# Design review: an antibody Fv against a TfoX N-terminal domain-containing protein

Target, a TfoX N-terminal domain-containing protein from Flavobacteriaceae: MAASTDYLDFILDQLSNWKTIHYKRMFGCIGLYADDLMFGIVSKELLYFKVDESNKADYLAAGSEALKLFKNNSVVASFYEVPIEILEDANQVIAWAKVSLEIQKSKDKK

Starting Fv: VH: QVQLQESGPGLVKPSETLSLTCTVSGFPVRKAHWHWVRQAPGKGLEWLGVIYQSGKTKYNTPFTSRLTISVDTSKNQFSLKLSSVTAADTAVYYCARLDHHSFDHWGQGTLVTVSS VL: EIVLTQSPDFQSVTPKEKVTITCRASQSVYSFLHWYQQKPDQSPKLLIKHVSTLHSGIPSRFSGSGSGTDFTLTINSLEAEDAATYYCQQGRKRPLTFGQGTKLEIK

Predicted complex (target, then binder):
């Protein structure tokens, strides 16, 4: 059940040249934070990043699907699976993480 | 049930192009990452490359100039072409699906012999 | 490139015995270490994924352990059908690589 410690360490290593990343273990997943904003989620050895209309096309083109939220079946999750080809390249996963953090920053100021 | 089946000529002449097709059943080819792995007689397993859902490819370093992997979504197939073959390319060729970093489905394999 | 070195290359074993096969990675692969069984003239079959998780349908006599660079596959009570070649594989970094294989034969 709990996300693998080794998987989390891998994700933190891939992001290590970008920002100090904080995480909080939640029931069944791990929230990833930069600048006190949650930009990512780790669940069952998959990484998800925050998405809106500005970056959604990139995720869809890679075949990524949204994280499903169990409490409201009709609610569209705003977190999408990071494609494996992005995840395995630290520079690219950082670039995508930056966009997700900016999305959260813009929502926090509205 | 997901099934993978390799097909193609079992004999290829040196310097020519080895061409194989993997037919995927029970799963849409456009929804996964597809790999080729080979095994020379009496030897271990060697990863050749991948085609991702996005259509992007990545090849093992010795093969970057000779290998092409492609997808045909209308036939639910993906393919391998390896140019300029030599006897060193004689092997059993497997197609495989990667799921969460491991190969959960493999084809039966097809022996390709490179000989004059 | 991450090199995986298995030990031993070959082992002749008696049924009912415990068998241990090791895999050492040249750099950390985190939890992306998997084990496959290959019988003569067959394709590889996934046994254990992510170090210790048994793949569906694999008998409980198989287990895996380890972390980082040092990993072990264990067969707790060998059966005749377990005669095969075993491979470890890392999924951490492209190119994906396999160990050289460990062949088990029945005495």
């Amino acid at each position: 059940m709990a996300a693998s410690t080794d998987y989390l360490d891998f994700i933190l290593d891939q992001l290590s040249n970008w920002k100090t990343i904080h995480y909080k273990r939640m029931f069944g997943c791990i929230g990833l934070y930069a600048d006190d904003l949650m930009f990512g989620i780790v669940s069952k050895e998959l990484l998800y990043f925050k998405v809106d209309e500005s970056n959604k096309a990139d995720y869809l083109a890679a075949g990524s699907e949204a994280l499903k939220l169990f409490k409201n079946n009709s609610v569209v999750a705003s977190f999408y699976e990071v494609p494996i080809e992005i995840l395995e390249d630290a520079n690219q996963v950082i670039a995508w993480a930056k966009v997700s953090l900016e999305i959260q920053k813009s929502k926090d100021k509205k | 049930q997901v099934q993978l089946q390799e097909s193609g000529p079992g004999l290829v002449k040196p310097s020519e192009t080895l061409s194989l097709t993997c037919t995927v059943s029970g799963f849409p080819v456009r929804k996964a990452h597809w790999h080729w792995v080979r095994q020379a007689p009496g030897k271990g397993l060697e990863w050749l490359g991948v085609i991702y859902q996005s259509g992007k490819t990545k090849y093992n370093t010795p093969f970057t100039s000779r290998l092409t992997i492609s997808v045909d979504t209308s036939k639910n197939q993906f393919s391998l072409k390896l140019s300029s073959v030599t006897a060193a390319d004689t092997a059993v060729y497997y197609c495989a699906r990667l799921d969460h970093h491991s190969f959960d489905h493999w084809g039966q394999g097809t022996l390709v012999t490179v000989s004059s | 490139e991450i090199v995986l070195t298995q030990s031993p290359d070959f082992q002749s074993v008696t049924p009912k015995e415990k068998v241990t096969i090791t895999c050492r990675a040249s750099q950390s692969v985190y939890s992306f270490l998997h084990w496959y069984q290959q019988k003569p003239d067959q394709s590889p079959k996934l046994l254990i994924k992510h170090v210790s998780t048994l793949h569906s349908g694999i008998p409980s006599r198989f287990s895996g352990s380890g972390s980082g660079t040092d990993f072990t596959l264990t067969i707790n009570s060998l059966e005749a059908e377990d005669a095969a070649t075993y491979y470890c594989q890392q999924g951490r970094k492209r190119p994906l690589t396999f160990g050289q294989g460990t062949k088990l034969e029945i005495k």

The site pairs hydrophobic side chains with acidic neighbors. One target helix presents Y7 and F10 among D6, D9 and D13, and another presents I84 beside E85 and E88. In the starting design, VL CDR1 covers the first helix, while VH H33, Y52 and H101 gather around I84.

Binder residues are marked VH or VL, unmarked residues belong to the target, and numbering is sequential along each chain. All structures and binding effects are computed, and none has been tested by experiment.

## VL CDR1 and the VH residues around I84

The mutant VL F32G/R92M is predicted to bind far more weakly than the start and yields no reliable pose. Originally, VL F32 rests against Y7 and F10, while VL R92 touches F10 and forms a salt bridge with D13. Losing either the ring or the charge could be responsible.

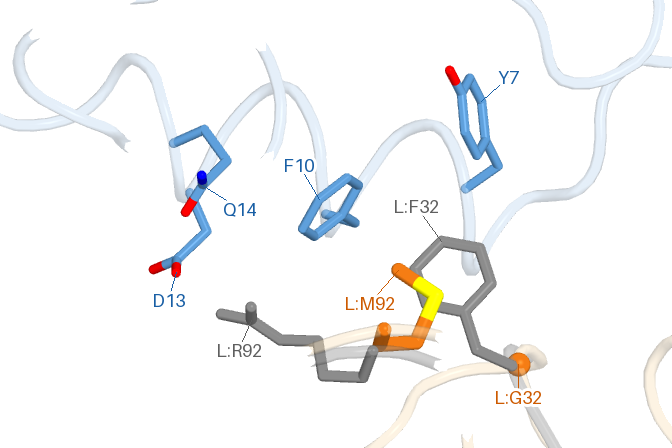
VL F32G/R92M is overlaid on the earlier pose near Y7, F10 and D13, with old side chains gray, new ones orange and target residues blue. Each close-up shows one of several predicted models, with close polar atoms joined by dashes; only those that persist from model to model count as bonds in the text.

VH Y52I with VL F32Y underperforms the start by a wide margin in silico. VH Y52 normally lies against I84 and E85 and hydrogen-bonds to E88, a bond isoleucine cannot make. The added hydroxyl at VL 32 might also crowd Y7 and F10, but the pose is too uncertain to tell.

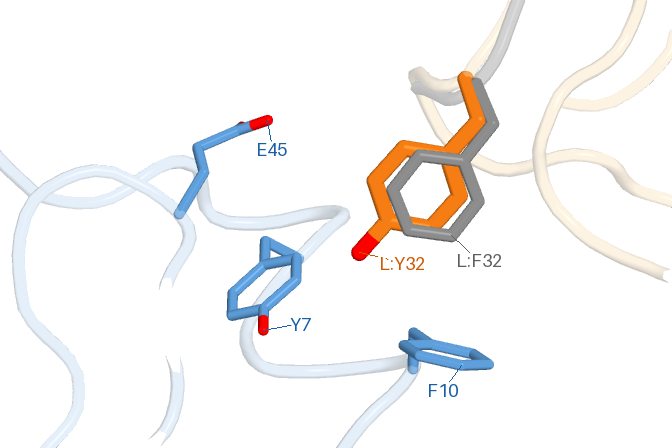
VL F32Y is placed on the earlier pose beside Y7, F10 and E45.

Combining VH H33N with VL Y30F gives much weaker predicted binding, again without a dependable pose. Asparagine removes a ring that contacts I84, and phenylalanine removes a hydroxyl from the side chain lying along D6, D9 and F10. Their effects cannot be separated.

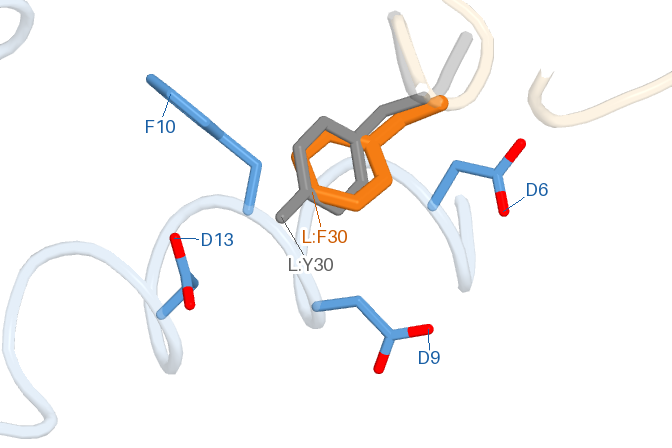
VL Y30F is superimposed on the earlier pose near D6, D9, F10 and D13.

VL F32M alone underperforms the start in silico. Its placement is unresolved, but flexible methionine may fit Y7 and F10 less well than the original ring. The start remains the best design so far.

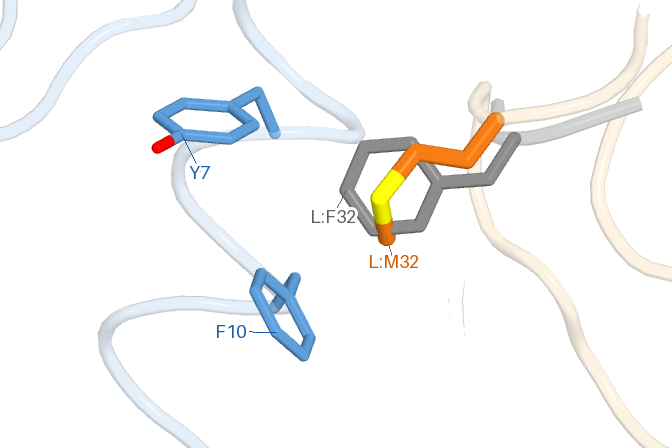
VL F32M is shown with Y7 and F10.

## The acidic rim and the loops facing it

VH Q53K with VL R94T is predicted to bind far more tightly than the start. VH 53 trades contact with A62 for contact with G63 and a salt bridge to E81. VL 94 gives up its salt bridge to E88 but hydrogen-bonds to that residue, including through the backbone.

Elsewhere, VH K31 pairs with E65, VH K58 pairs with E88 and VH S54 meets A62, while the VH Y52 bond to E88 and the VL R92 bridge to D13 drop out. Better charge matching across the acidic surface is a plausible cause, though neither replacement is tested alone. Both are carried forward.

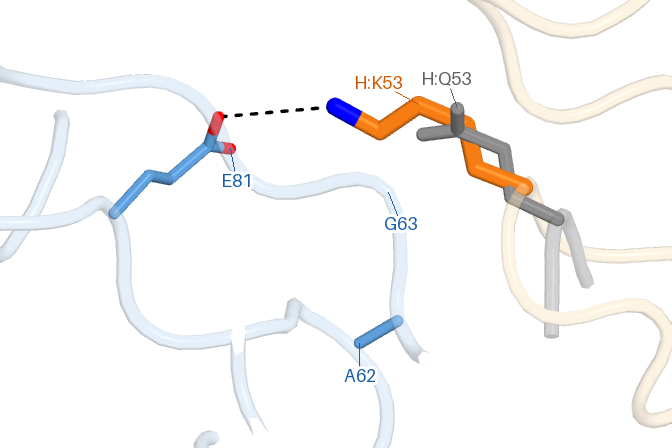
VH Q53K is shown with A62, G63 and E81.

The mutant VL S31K/F32I underperforms the best design so far in silico. The lysine adds a salt bridge to the existing D6 contact, but isoleucine reaches only F10, leaving Y7. VH K31 also loses its bridge to E65. These losses may outweigh the new charge pair.

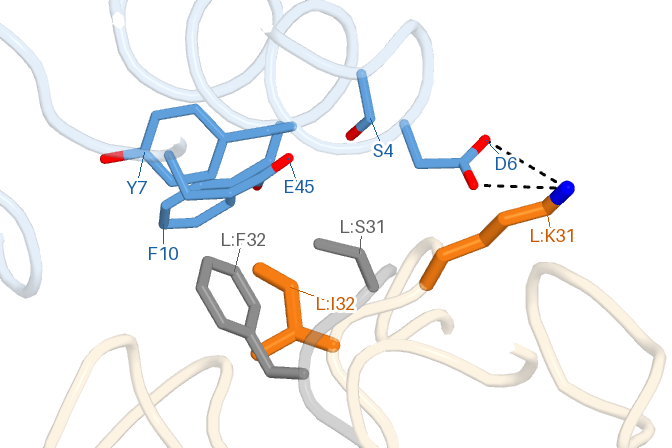
VL S31K/F32I appears beside D6, Y7 and F10.

With VH S54H and VL Y30R, the Fv is predicted to bind much more weakly, and no trustworthy pose emerges. In the best design so far, VH S54 touches A62 and hydrogen-bonds to E85, while VL Y30 lies along D9, F10 and D13 and hydrogen-bonds to D13. Histidine may be too bulky, and arginine may substitute poorly for the ring despite the nearby acids.

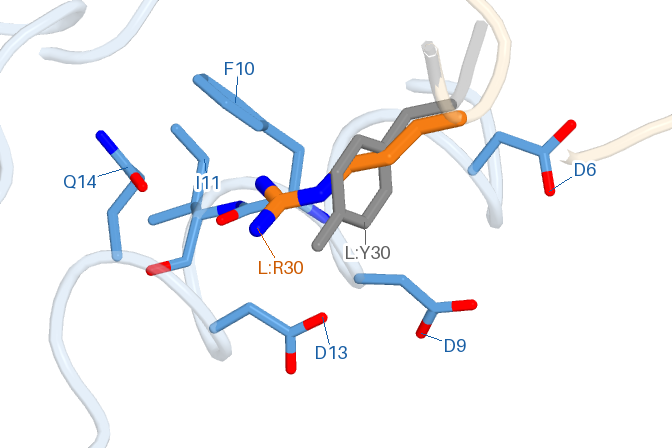
VL Y30R is overlaid on the earlier pose near D6, D9, F10 and D13.

VH K31L with VL T94N underperforms in silico. Leucine cannot keep the salt bridge to E65 and finds no lasting contact, while asparagine retains hydrogen bonding to E88 but loses threonine's packing and backbone bond. The bridges from VH K53 to E81 and VH K58 to E88 also disappear. Poorer charge pairing may explain the result, even though VL R92 regains D13.

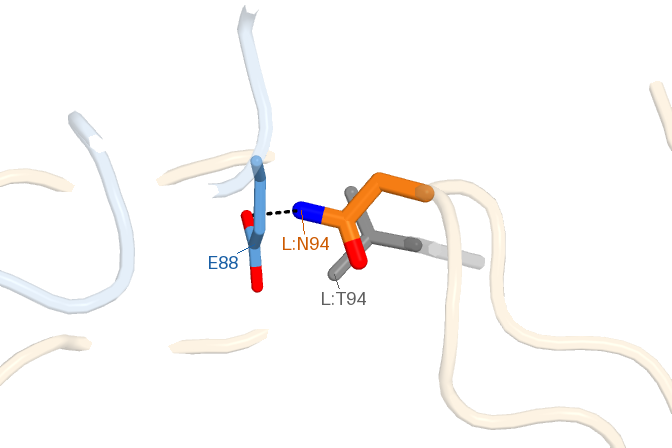
VL T94N is shown with E88.

Much weaker binding is predicted for VH S54N with VL T94Y. Both replacements enlarge small hydroxyl-bearing residues that hydrogen-bond to E85 and E88, respectively. Crowding is possible, but there is no reliable pose to confirm it.

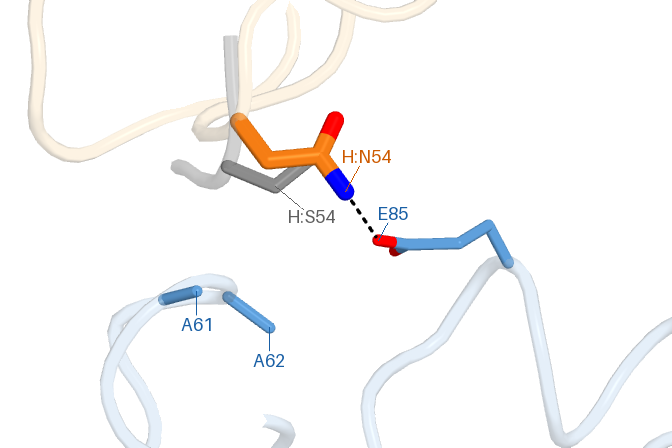
VH S54N appears with A61, A62 and E85.

VH S54N by itself also underperforms heavily in silico, so this replacement is enough for a large loss. Like serine, asparagine touches A62 and hydrogen-bonds to E85, and the local contacts do not explain the drop. VL K93 and T94 lose their packing against E88, and VL T94 its backbone bond, suggesting that the larger residue shifts how the Fv sits.

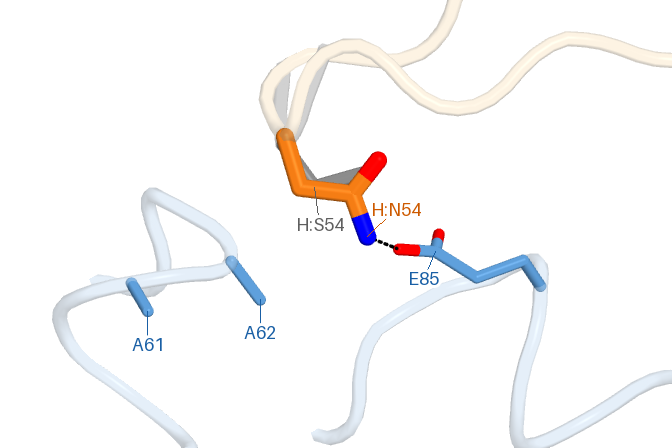
The single replacement VH S54N is shown near A61, A62 and E85.

## The surface from Y7 to I84

VH H101M is predicted to bind more weakly than the best design so far. Methionine keeps the I84 contact and VL R92 gains a hydrogen bond to Q14, but packing is lost between VH H100 and L46, VH K53 and G63, and VL Y30 and D9. The histidine ring may help seat the surrounding loops.

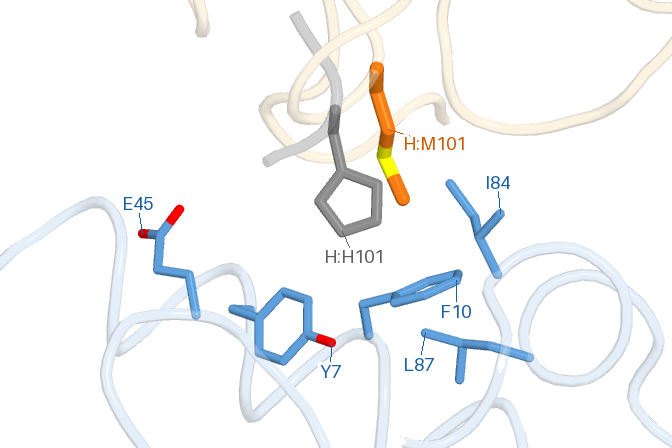
VH H101M is shown among Y7, F10, E45, I84 and L87.

VL F32L/G91S outperforms the best design so far in silico. Leucine preserves the contacts with both Y7 and F10, while VL 91 has no persistent target contact before or after. VH H101 now packs against Y7 and hydrogen-bonds to it, and VH Y52 recovers its bond to E88, although some contacts go, including the VL T94 backbone bond. The pair may let VH CDR3 settle closer to Y7, but neither replacement can be credited alone. Both are kept.

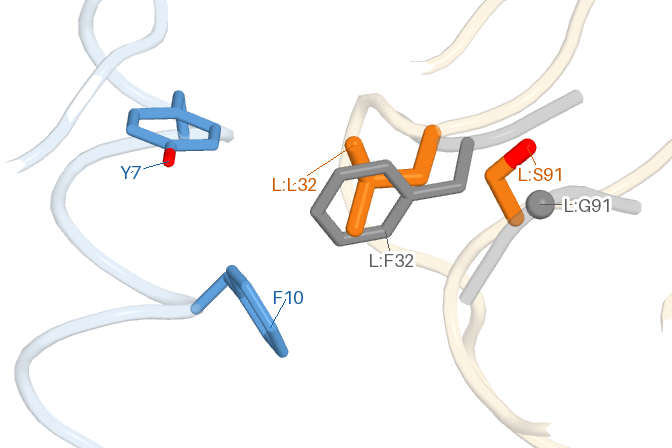
VL F32L/G91S is shown with Y7 and F10.

On this background, VH H101I is predicted to bind far more weakly. Histidine contacts Y7 and I84 and hydrogen-bonds to Y7 and the E45 backbone, whereas isoleucine only grazes I84. The mutant also lacks the VL R92 bridge to D13. This position appears to need polar ring atoms as well as packing surface.

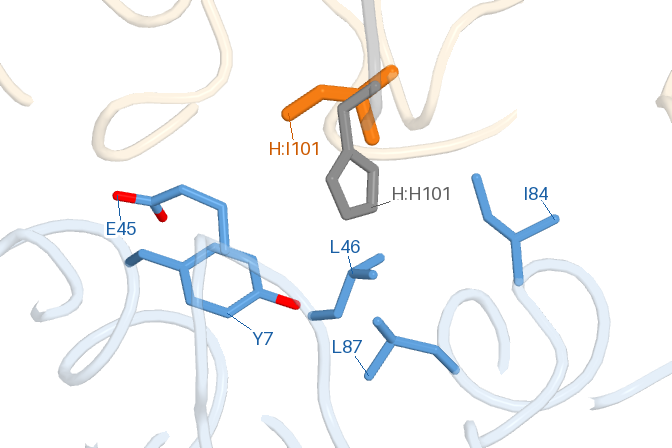
VH H101I appears among Y7, E45, L46, I84 and L87.

VH H101L with VL S31K underperforms sharply in silico and has no dependable pose. Leucine cannot supply histidine's hydrogen bonds, and lysine displaces a serine that now touches D6 and bonds to the Y7 backbone. The result fits the other VH 101 mutants, though VL S31K may contribute.

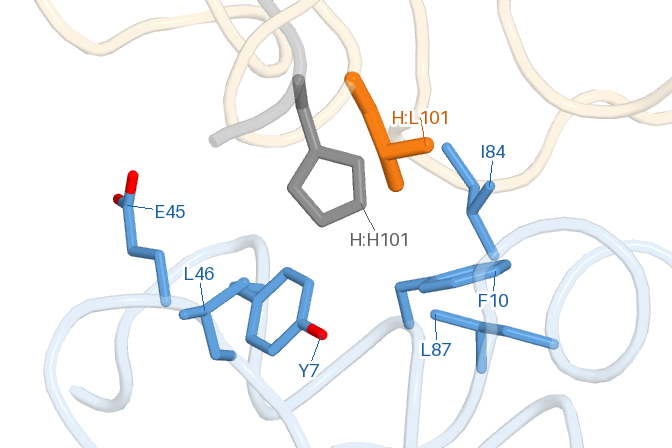
VH H101L is shown near Y7, F10, E45 and I84.

VH H33Y is predicted to bind more tightly than the best design so far. Tyrosine keeps histidine's contact with I84 and adds a hydrogen bond to that residue's backbone, while VH K53 regains G63. The longer side chain probably brings a donor within reach of the main chain without sacrificing ring packing. The replacement is kept.

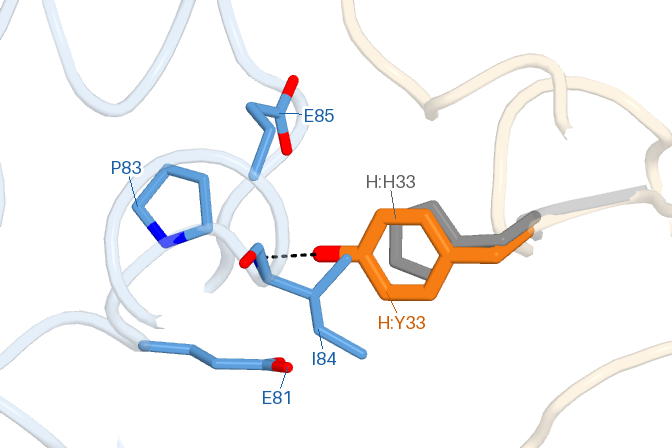
VH H33Y is shown with E81, P83, I84 and E85.

## The whole interface

The best design overall carries VH H33Y/Q53K and VL F32L/G91S/R94T. Its interface is modeled with confidence, and it is predicted to bind far more tightly than the start.

Final Fv: VH: QVQLQESGPGLVKPSETLSLTCTVSGFPVRKAYWHWVRQAPGKGLEWLGVIYKSGKTKYNTPFTSRLTISVDTSKNQFSLKLSSVTAADTAVYYCARLDHHSFDHWGQGTLVTVSS VL: EIVLTQSPDFQSVTPKEKVTITCRASQSVYSLLHWYQQKPDQSPKLLIKHVSTLHSGIPSRFSGSGSGTDFTLTINSLEAEDAATYYCQQSRKTPLTFGQGTKLEIK

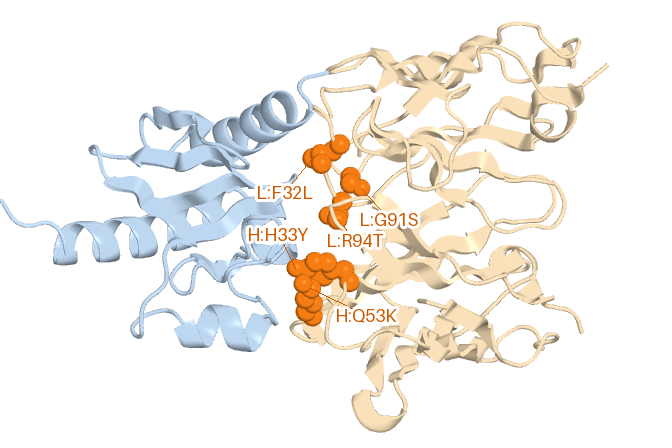
The final complex shows the target in pale blue and the binder in pale orange, with side chains that differ from the start as orange spheres.

Around I84, the predictions favor rings that both pack and hydrogen-bond: tyrosine at VH 33 and VH 52, and histidine at VH 101. Along the Y7 helix, they favor tyrosine at VL 30, serine at VL 31, arginine at VL 92 and a hydrophobic VL 32 that reaches both Y7 and F10. The best version tried there is leucine, accompanied by VL S91.

On the acidic rim, the favored design places lysines at VH 31, 53 and 58 opposite E65, E81 and E88, and keeps a small serine at VH 54. VL T94 is supported only in combination with VH K53 and is not among the final model's main contacts.

The predictions argue against aliphatic residues or methionine at VH 101, methionine at VL 32, and larger residues at VH 54. They also suggest that positive charge needs careful placement even on this acidic site, since every mutant adding it at VL 30 or 31 underperforms in silico, though always alongside another replacement.